Design review of a minibinder against flagellar FliJ

A tyrosine stands out from the helical face of the target, the flagellar protein FliJ from Burkholderiales, and all three helices of a 63-residue minibinder meet it. The complexes described here are predicted structures, and every effect on binding is computed from them rather than measured.

Target sequence: MADLRGILLAIDLATRQRDEYAKTVARAQRTVLHAQSQMDALTGYAGETDQRWLGAGASQLSVELMRHHYQFMDRLQAAIALQTQAIANAQRQVELVTKTLLQAEHRLAGLKQVLASRQLTALKQQQLREQRLTDEMASIMHARRQAASLIGESP

Starting binder: MSEEEFEEAFEQFLKGFSTDELKSWREYAEADLEPYIKEGNPEKVEQHEIILRIIDKLLEERA

This is the structural model for those sequences.
Amino acid sequence: MADLRGILLAIDLATRQRDEYAKTVARAQRTVLHAQSQMDALTGYAGETDQRWLGAGASQLSVELMRHHYQFMDRLQAAIALQTQAIANAQRQVELVTKTLLQAEHRLAGLKQVLASRQLTALKQQQLREQRLTDEMASIMHARRQAASLIGESP
Amino acid sequence: MSEEEFEEAFEQFLKGFSTDELKSWREYAEADLEPYIKEGNPEKVEQHEIILRIIDKLLEERA
């Protein structure tokens, strides 16, 4: 029988490593969602605020308040551009750690195939041993019947 | 969107403003609060209250 303790230990270690990478993927995905949520806050506010200033508000605002509004909106657009880069960076991190997880899953699948192959080999060897014992028992019983028949005795 | 997510985004954004810029925007954001209350836009009221709170915190830190 093949020694299964080594491969079972390797599978346990690979499973634990795969599980750690899965946690890393989940954390990276939450970072993308967080960065997207921050983008939604900025773009949502920018759209609503800009639309108000384009409408009736202009008739009641001083030139100085209009200048501050457009300076604020310029700063907000710059922040949106930076957040676009943060989302792209977070998405790239998900891609990288997902590749690591897939590699760990592939290694684990390979180890499980080795285990299955060793189990099949052990099963075949056990079946072969059982067949040899069955054949040997039949041979012994046949010889006993032959001996009993030659003596004229039947058990 | 949650209040915590909005506050975090705008705290990061407003930290980049100078003290004079924060004072100017505070005046405008405060003036916007009453119209949004009368309009019945609770999301905008909440957003502007959060912005005012962030600005006040930053101005106090810089005092």

That tyrosine is Tyr45, and the starting binder surrounds it with Phe6, Phe10, Trp25, His48 and Ile51. Binder Phe13 and Phe17 lie against target Phe72 and Arg75, while the second helix reaches target His68, Arg52 and Trp53. Each mutant is made from the best design so far, and its swaps, which always name binder residues, are kept only if it improves on that design.

The first mutant is p.Phe10Val/p.Leu14Ala, both in the first helix. Phe10 rests on target Ala41, Leu42 and Tyr45, while Leu14 only grazes target Phe72. The pair makes predicted binding weaker. No reliable pose emerges, but both swaps shrink hydrophobic side chains, which probably leaves the interface or the binder's core underfilled.

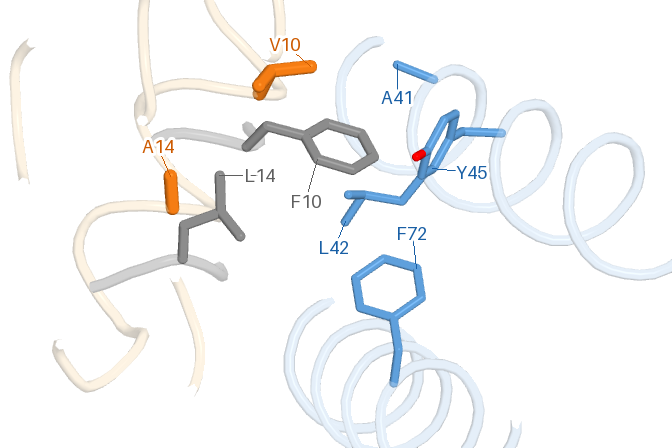
The swaps p.Phe10Val/p.Leu14Ala, with old side chains in gray, new ones in orange, and target Ala41, Leu42, Tyr45 and Phe72 in blue. Throughout, dashed lines are the polar contacts of just the one model drawn; a bond that most other predictions lack is treated as absent in the text.

In p.Tyr28Leu/p.Gln47Arg, the second-helix tyrosine being replaced packs and hydrogen-bonds with target Trp53, and the third-helix glutamine brushes target Tyr45 and Glu48. The modeled complex suggests that these swaps tighten binding, and both are kept. Leu28 touches target Trp53, His69 and Phe72, Arg47 makes slight contact with target Glu48, and binder Phe13 gains target Leu42. A branched aliphatic side chain may fit among those rings better than tyrosine, though the credit belongs to the pair.

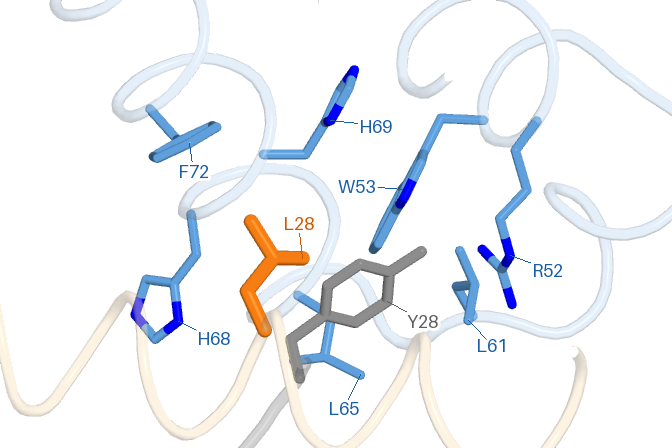
The swap p.Tyr28Leu among target Trp53, Leu61, His69 and Phe72.

The mutant p.Ala9Pro/p.Asp32Ile changes a first-helix alanine lying on target Gln38 and a second-helix aspartate salt-bridged to target Arg52. With these swaps, the predicted interaction is severely undermined. Pro9 touches target Gln38 and Ala41, but Ile32 finds no lasting partner, and binder Pro35 also leaves target Arg52. Proline may strain the helix, and the lost contacts may add to the cost.

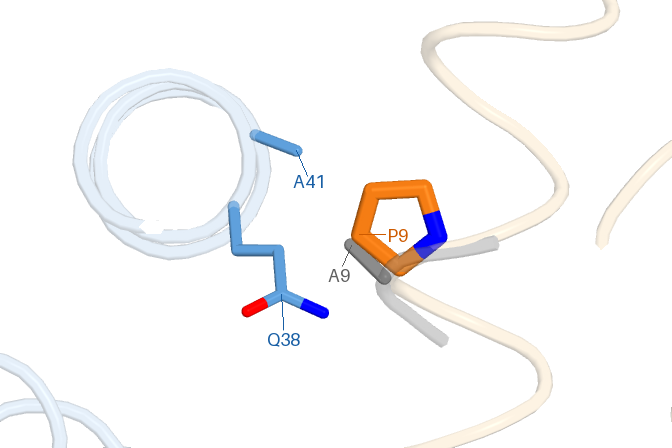
The swap p.Ala9Pro beside target Gln38 and Ala41.

Next, p.Phe13Asp/p.Ser24His replaces a first-helix ring set among target Leu42, Phe72, Arg75, Leu76 and Ala79, and a second-helix serine against target His68. This mutant's predicted binding falls far below that of the best design so far. Its placement on the target is uncertain. Pushing a carboxylate into a largely hydrophobic patch is the likeliest problem, although the histidine may contribute.

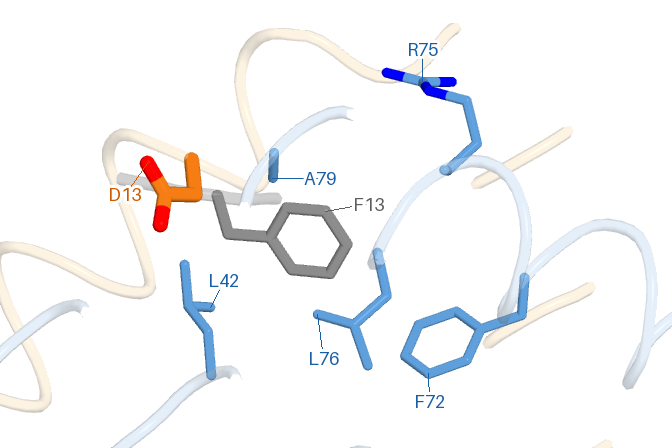
The swap p.Phe13Asp, laid onto the earlier design's pose, with target Leu42, Phe72, Arg75, Leu76 and Ala79.

With p.Phe6Met/p.Glu21Trp, the binder exchanges a ring on target Tyr45 and a second-helix glutamate paired with target Arg75. The swaps make predicted binding much weaker, and no dependable complex is found. Tryptophan cannot supply the salt bridge, and flexible methionine may cover the tyrosine less well than a flat ring does.

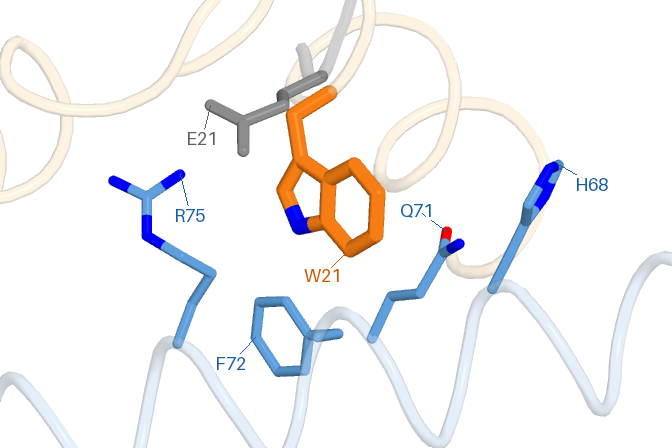
The swap p.Glu21Trp, laid onto the earlier design's pose, with target His68, Gln71, Phe72 and Arg75.

The mutant p.Phe10Tyr/p.Asp32Ser adds a hydroxyl to the ring on target Ala41, Leu42 and Tyr45, and removes the charge facing target Arg52. Modeling suggests that this greatly loosens binding, leaving the pose unresolved. The hydroxyl may lack room or a hydrogen-bond partner in that nonpolar spot, but its effect cannot be separated from the serine's.

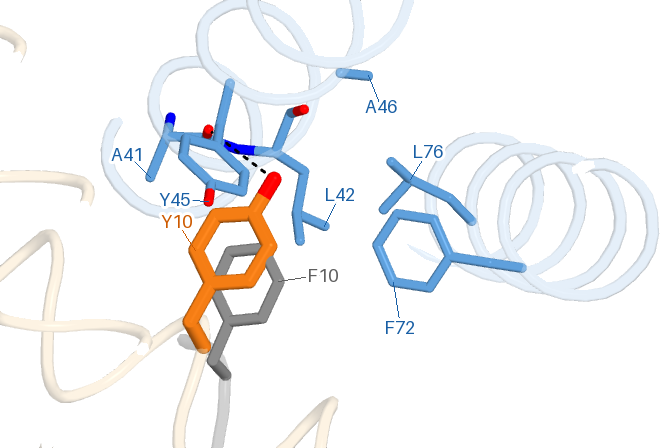
The swap p.Phe10Tyr near target Ala41, Leu42, Tyr45 and Leu76.

In p.Glu5Tyr/p.Glu21Pro, two glutamates change, one skimming target Ser37 from the first helix and the other bridging to target Arg75. As a result, the computed interaction is badly undermined, with no trustworthy pose to inspect. Proline removes the salt bridge and may disturb the second helix, while the tyrosine's share is unknown.

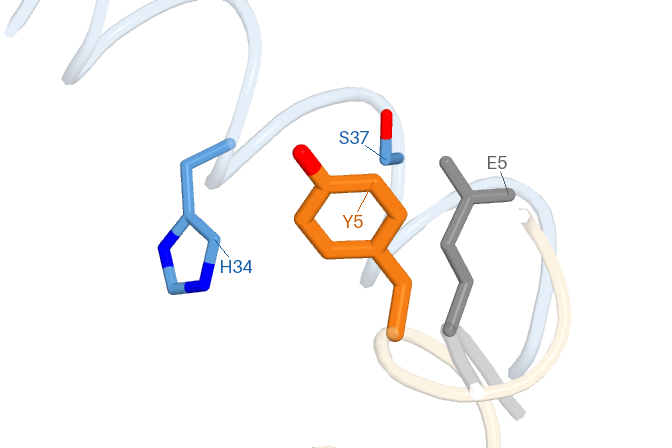
The swap p.Glu5Tyr beside target His34 and Ser37.

The swaps p.Ser24Leu/p.Lys44Arg alter the serine on target His68 and a third-helix lysine lying along target Glu48. In predicted binding, this mutant trails the best design so far by a wide margin. Both new residues keep the old partners, and binder Arg47 even gains a salt bridge to target Glu48, so the contacts do not explain the loss.

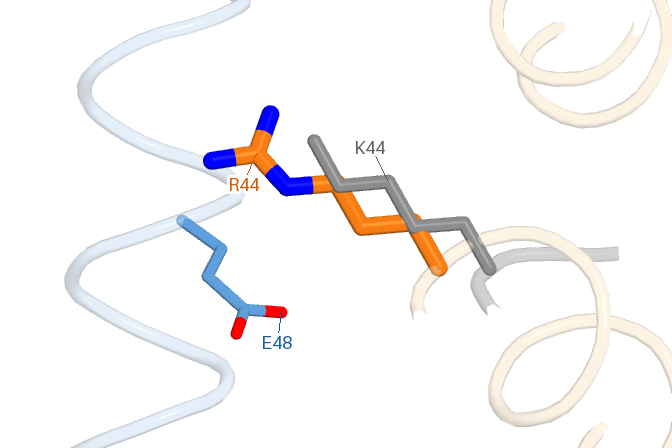
The swap p.Lys44Arg beside target Glu48.

The mutant p.Phe10Leu/p.Arg47Lys returns to the ring on target Ala41, Leu42 and Tyr45, and also changes the arginine just within reach of target Glu48. The pair makes predicted binding far weaker, and the binder cannot be placed reliably. Since lysine preserves the charge, suspicion falls on the leucine. Valine, tyrosine and leucine have all appeared at position 10 in poorer designs, suggesting a site fitted to phenylalanine.

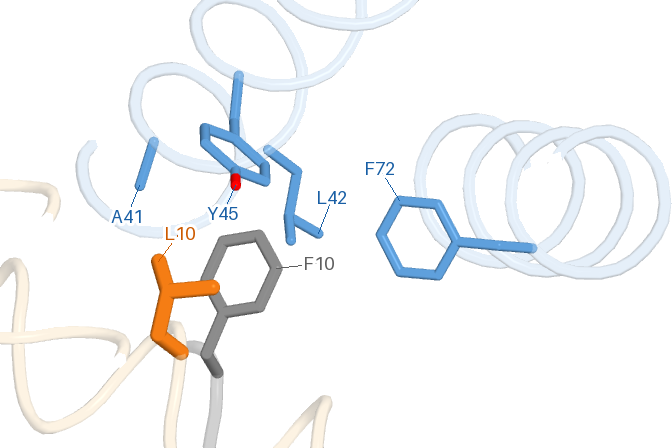
The swap p.Phe10Leu with target Ala41, Leu42, Tyr45 and Phe72.

In p.Glu11Thr/p.Trp25Arg, the first-helix glutamate has no consistent target contact, while the second-helix tryptophan lies on target His68, Gln71 and Phe72. The modeled complex suggests tighter binding, and both swaps carry forward. Arg25 still lies against target His68 and Phe72, and it hydrogen-bonds to target Tyr45, Thr49, His68 and His69. Other contacts shift: binder Leu28 gains target Leu61 and binder Ala31 gains target Trp53, while binder His48 loses its hydrogen bond to target Tyr45. A flexible side chain with a polar tip plausibly suits this partly polar pocket, though Thr11 could help indirectly.

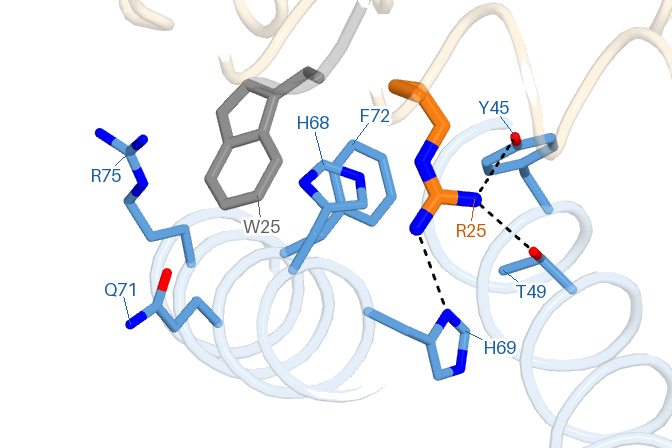
The swap p.Trp25Arg among target Tyr45, Thr49, His68, His69 and Phe72.

On the third helix, p.Arg47Tyr/p.Ile51Phe replaces an arginine now salt-bridged to target Glu48 and an isoleucine against target Tyr45. Owing to these swaps, the predicted interaction is sharply undermined, and no clear pose remains. Two added rings may crowd the space around the target tyrosine, and the charge pair is no longer possible.

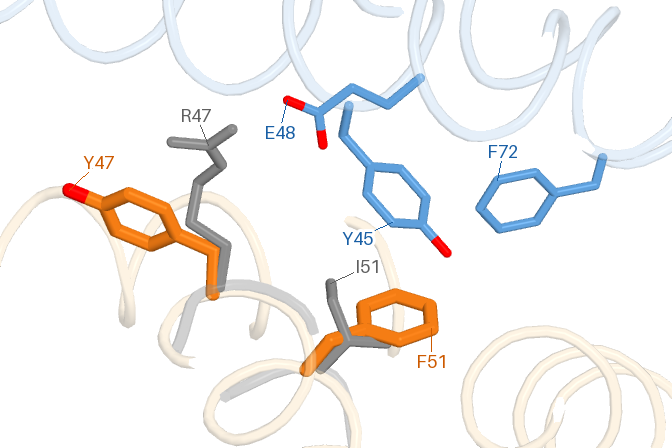
The swaps p.Arg47Tyr/p.Ile51Phe, laid onto the earlier design's pose, with target Tyr45, Glu48 and Phe72.

The mutant p.Glu5Val/p.Glu27Ile exchanges one glutamate that hydrogen-bonds to target Ser37 and another, in the second helix, resting on target Leu65. Its predicted binding outperforms the best design so far, and both swaps stay. Val5 sits against target Ser37 and Gln38, and Ile27 keeps the contact with target Leu65. Nonpolar side chains probably cost less to bury at these edges than carboxylates do, but either swap could account for the gain.

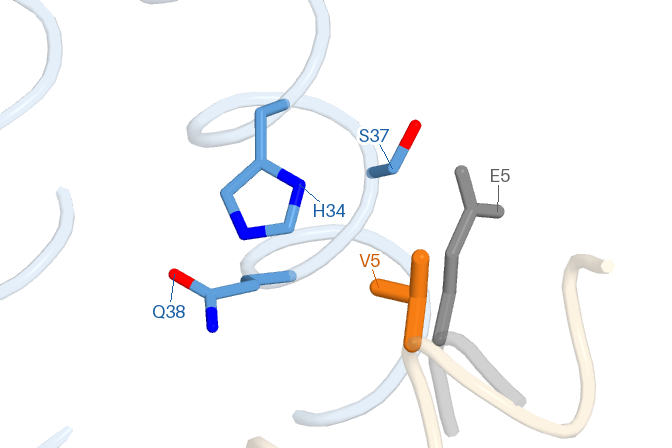
The swap p.Glu5Val beside target His34, Ser37 and Gln38.

Next, p.Ser24Leu/p.Arg25Gln changes the serine on target His68 and the arginine bonded to target Tyr45, Thr49, His68 and His69. Predicted binding is about the same, so neither swap is kept. Gln25 hydrogen-bonds only to target His68 and still touches target Phe72, while Leu24 spreads over target Glu64, Leu65 and His68. The added packing may offset the lost hydrogen bonds.

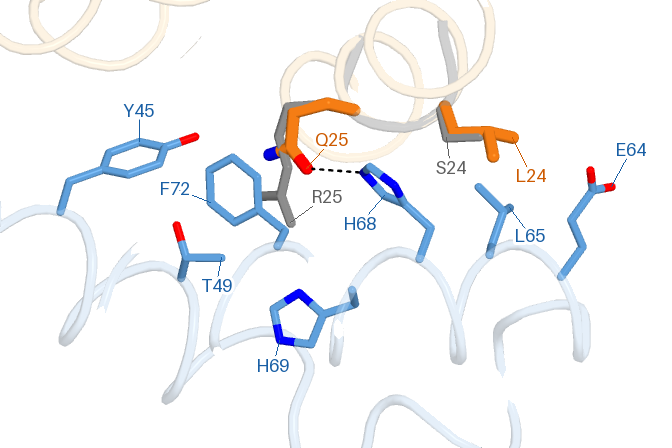
The swaps p.Ser24Leu/p.Arg25Gln with target Tyr45, Thr49, Glu64, Leu65, His68 and Phe72.

In p.Ala31Glu/p.Asp32Ala, both original residues touch target Trp53, and the aspartate also hydrogen-bonds to it and pairs with target Arg52. The model suggests essentially unchanged binding. Glu31 stays on the tryptophan, Ala32 rests on the arginine, and binder Tyr36 gains a hydrogen bond to the backbone of target Glu48. The salt bridge thus seems dispensable here, perhaps because the new glutamate keeps a negative charge nearby.

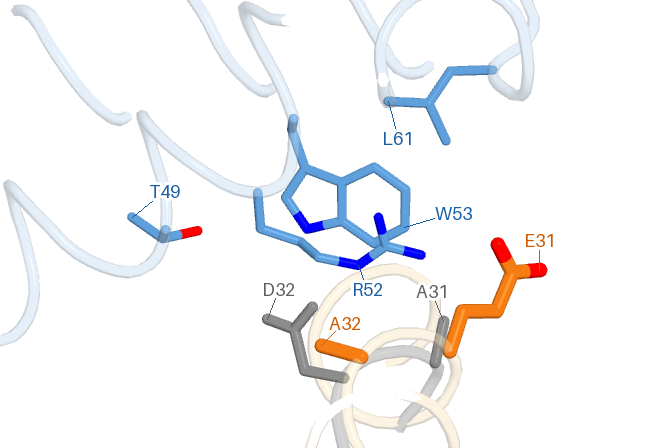
The swaps p.Ala31Glu/p.Asp32Ala near target Thr49, Arg52, Trp53 and Leu61.

The mutant p.Arg25Gln/p.Lys44Arg alters the arginine in the pocket by target His68 and the lysine along target Glu48. Through these swaps, the predicted interaction is undermined. Gln25 retains only its contact with target Phe72, and a new salt bridge from Arg44 to target Glu48 apparently fails to compensate. The lost hydrogen bonds are a plausible cause, but Arg44 has now appeared in two poorer designs and may carry its own cost.

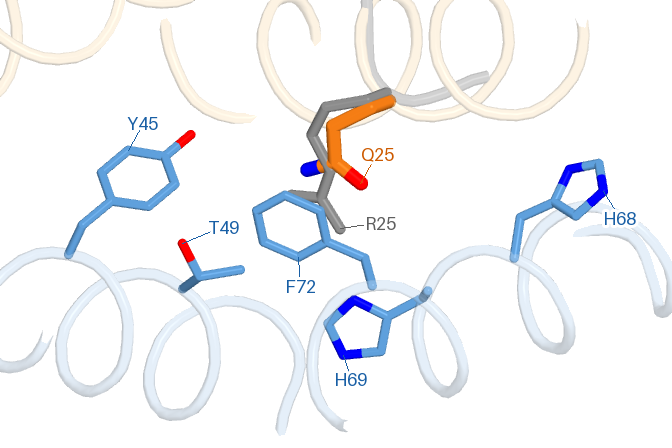
The swap p.Arg25Gln among target Tyr45, Thr49, His68, His69 and Phe72.

The swaps p.Ser24Arg/p.Leu28Met lengthen the residue on target His68 and the one on target Trp53 and Leu61. This mutant's predicted binding parallels the best design so far. Arg24 adds a salt bridge to target Glu64 and contact with target Leu65, and Met28 reaches target His69. However, binder Ile27 leaves target Leu65 and binder Arg25 loses a backbone hydrogen bond to target His68, so gains and losses may cancel.

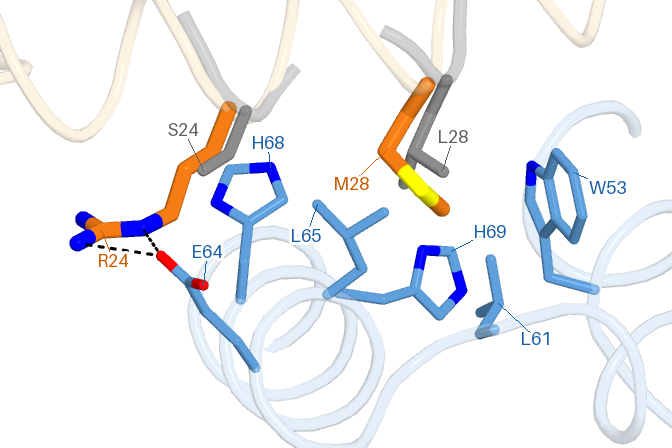
The swaps p.Ser24Arg/p.Leu28Met with target Trp53, Leu61, Glu64, Leu65, His68 and His69.

In p.Tyr36Glu/p.Val45Ala, the second-helix tyrosine only skims target Glu48 and Arg52, and the third-helix valine has no regular target partner. The swaps make no appreciable difference to predicted binding. Neither new residue holds a target contact, consistent with both positions lying outside the main interface.

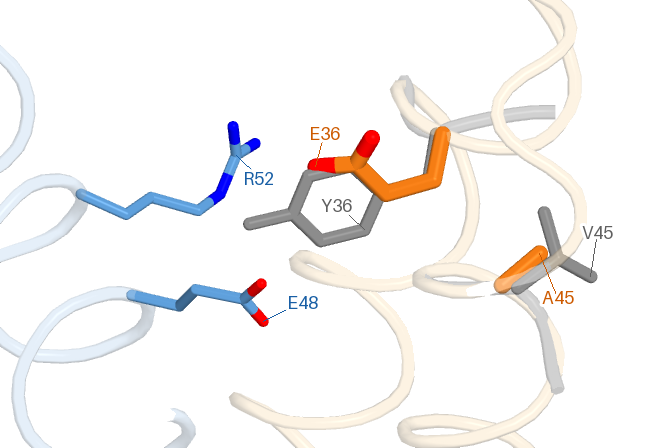
The swaps p.Tyr36Glu/p.Val45Ala with target Glu48 and Arg52.

The mutant p.Phe17Tyr/p.Arg47Lys changes a loop ring on target Phe72 and Arg75, and the arginine paired with target Glu48. The modeled complex suggests that binding stays about level. Tyr17 keeps the same partners and Lys47 keeps the salt bridge, although binder Arg25 loses its hydrogen bonds to target His68 and binder Asp32 its bridge to target Arg52. Preserving the ring and the charge appears sufficient.

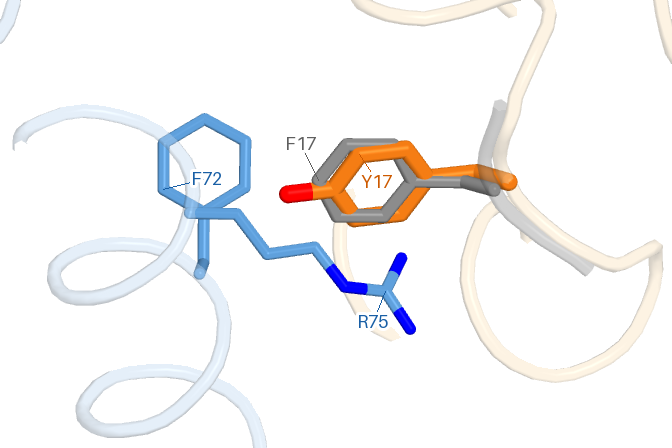
The swap p.Phe17Tyr beside target Phe72 and Arg75.

With p.Ala31Leu/p.Lys44Leu, leucines replace the alanine on target Trp53 and the lysine on target Glu48. The predicted strength of the interaction is largely undisturbed. Each leucine keeps its predecessor's partner, and target Glu48 trades its salt bridge with binder Arg47 for a hydrogen bond with binder Tyr36. Position 44 does not seem to need a charge.

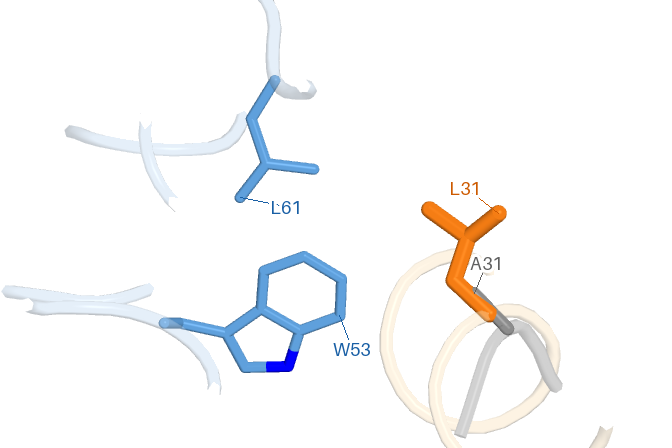
The swap p.Ala31Leu beside target Trp53 and Leu61.

The best design overall is p.Glu5Val/p.Glu11Thr/p.Trp25Arg/p.Glu27Ile/p.Tyr28Leu/p.Gln47Arg. Its predicted binding is far better than that of the starting binder, and its interface is modeled with confidence.

Final binder: MSEEVFEEAFTQFLKGFSTDELKSRRILAEADLEPYIKEGNPEKVERHEIILRIIDKLLEERA

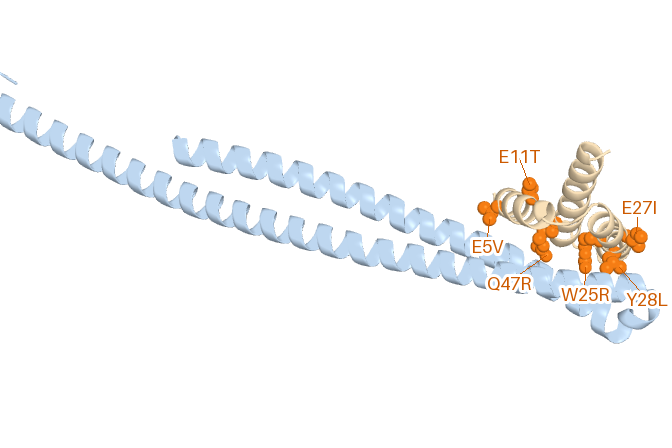
The whole final complex, with the target in pale blue, the binder in pale orange, and side chains that differ from the start as orange spheres.

The predictions favor a binder that covers target Leu42, Tyr45, Phe72 and Leu76 with a hydrophobic center. Here that means phenylalanine at binder positions 6, 10 and 13, isoleucine at 51, and phenylalanine or tyrosine at 17. Beside this center, they favor arginine at binder position 25, reaching the hydroxyls and histidines of target Tyr45, Thr49, His68 and His69. Glutamine matches it only in the mutant that also has leucine at 24. The favored designs keep glutamate at binder position 21 opposite target Arg75, and a positive residue at 47 opposite target Glu48.

Around the edge, the predictions favor aliphatic side chains: binder Val5 by target Ser37 and Gln38, binder Ile27 on target Leu65, and leucine or methionine at binder position 28 against target Trp53 and Leu61. Binder positions 24, 31, 32, 36, 44 and 45 accept some changes without predicted gain. The changes to avoid are shrinking the central rings or making them polar, placing proline at helical positions 9 or 21, adding rings at 47 and 51 together, and possibly arginine at 44. Because every mutant carries two swaps, each of these single-position preferences remains an inference.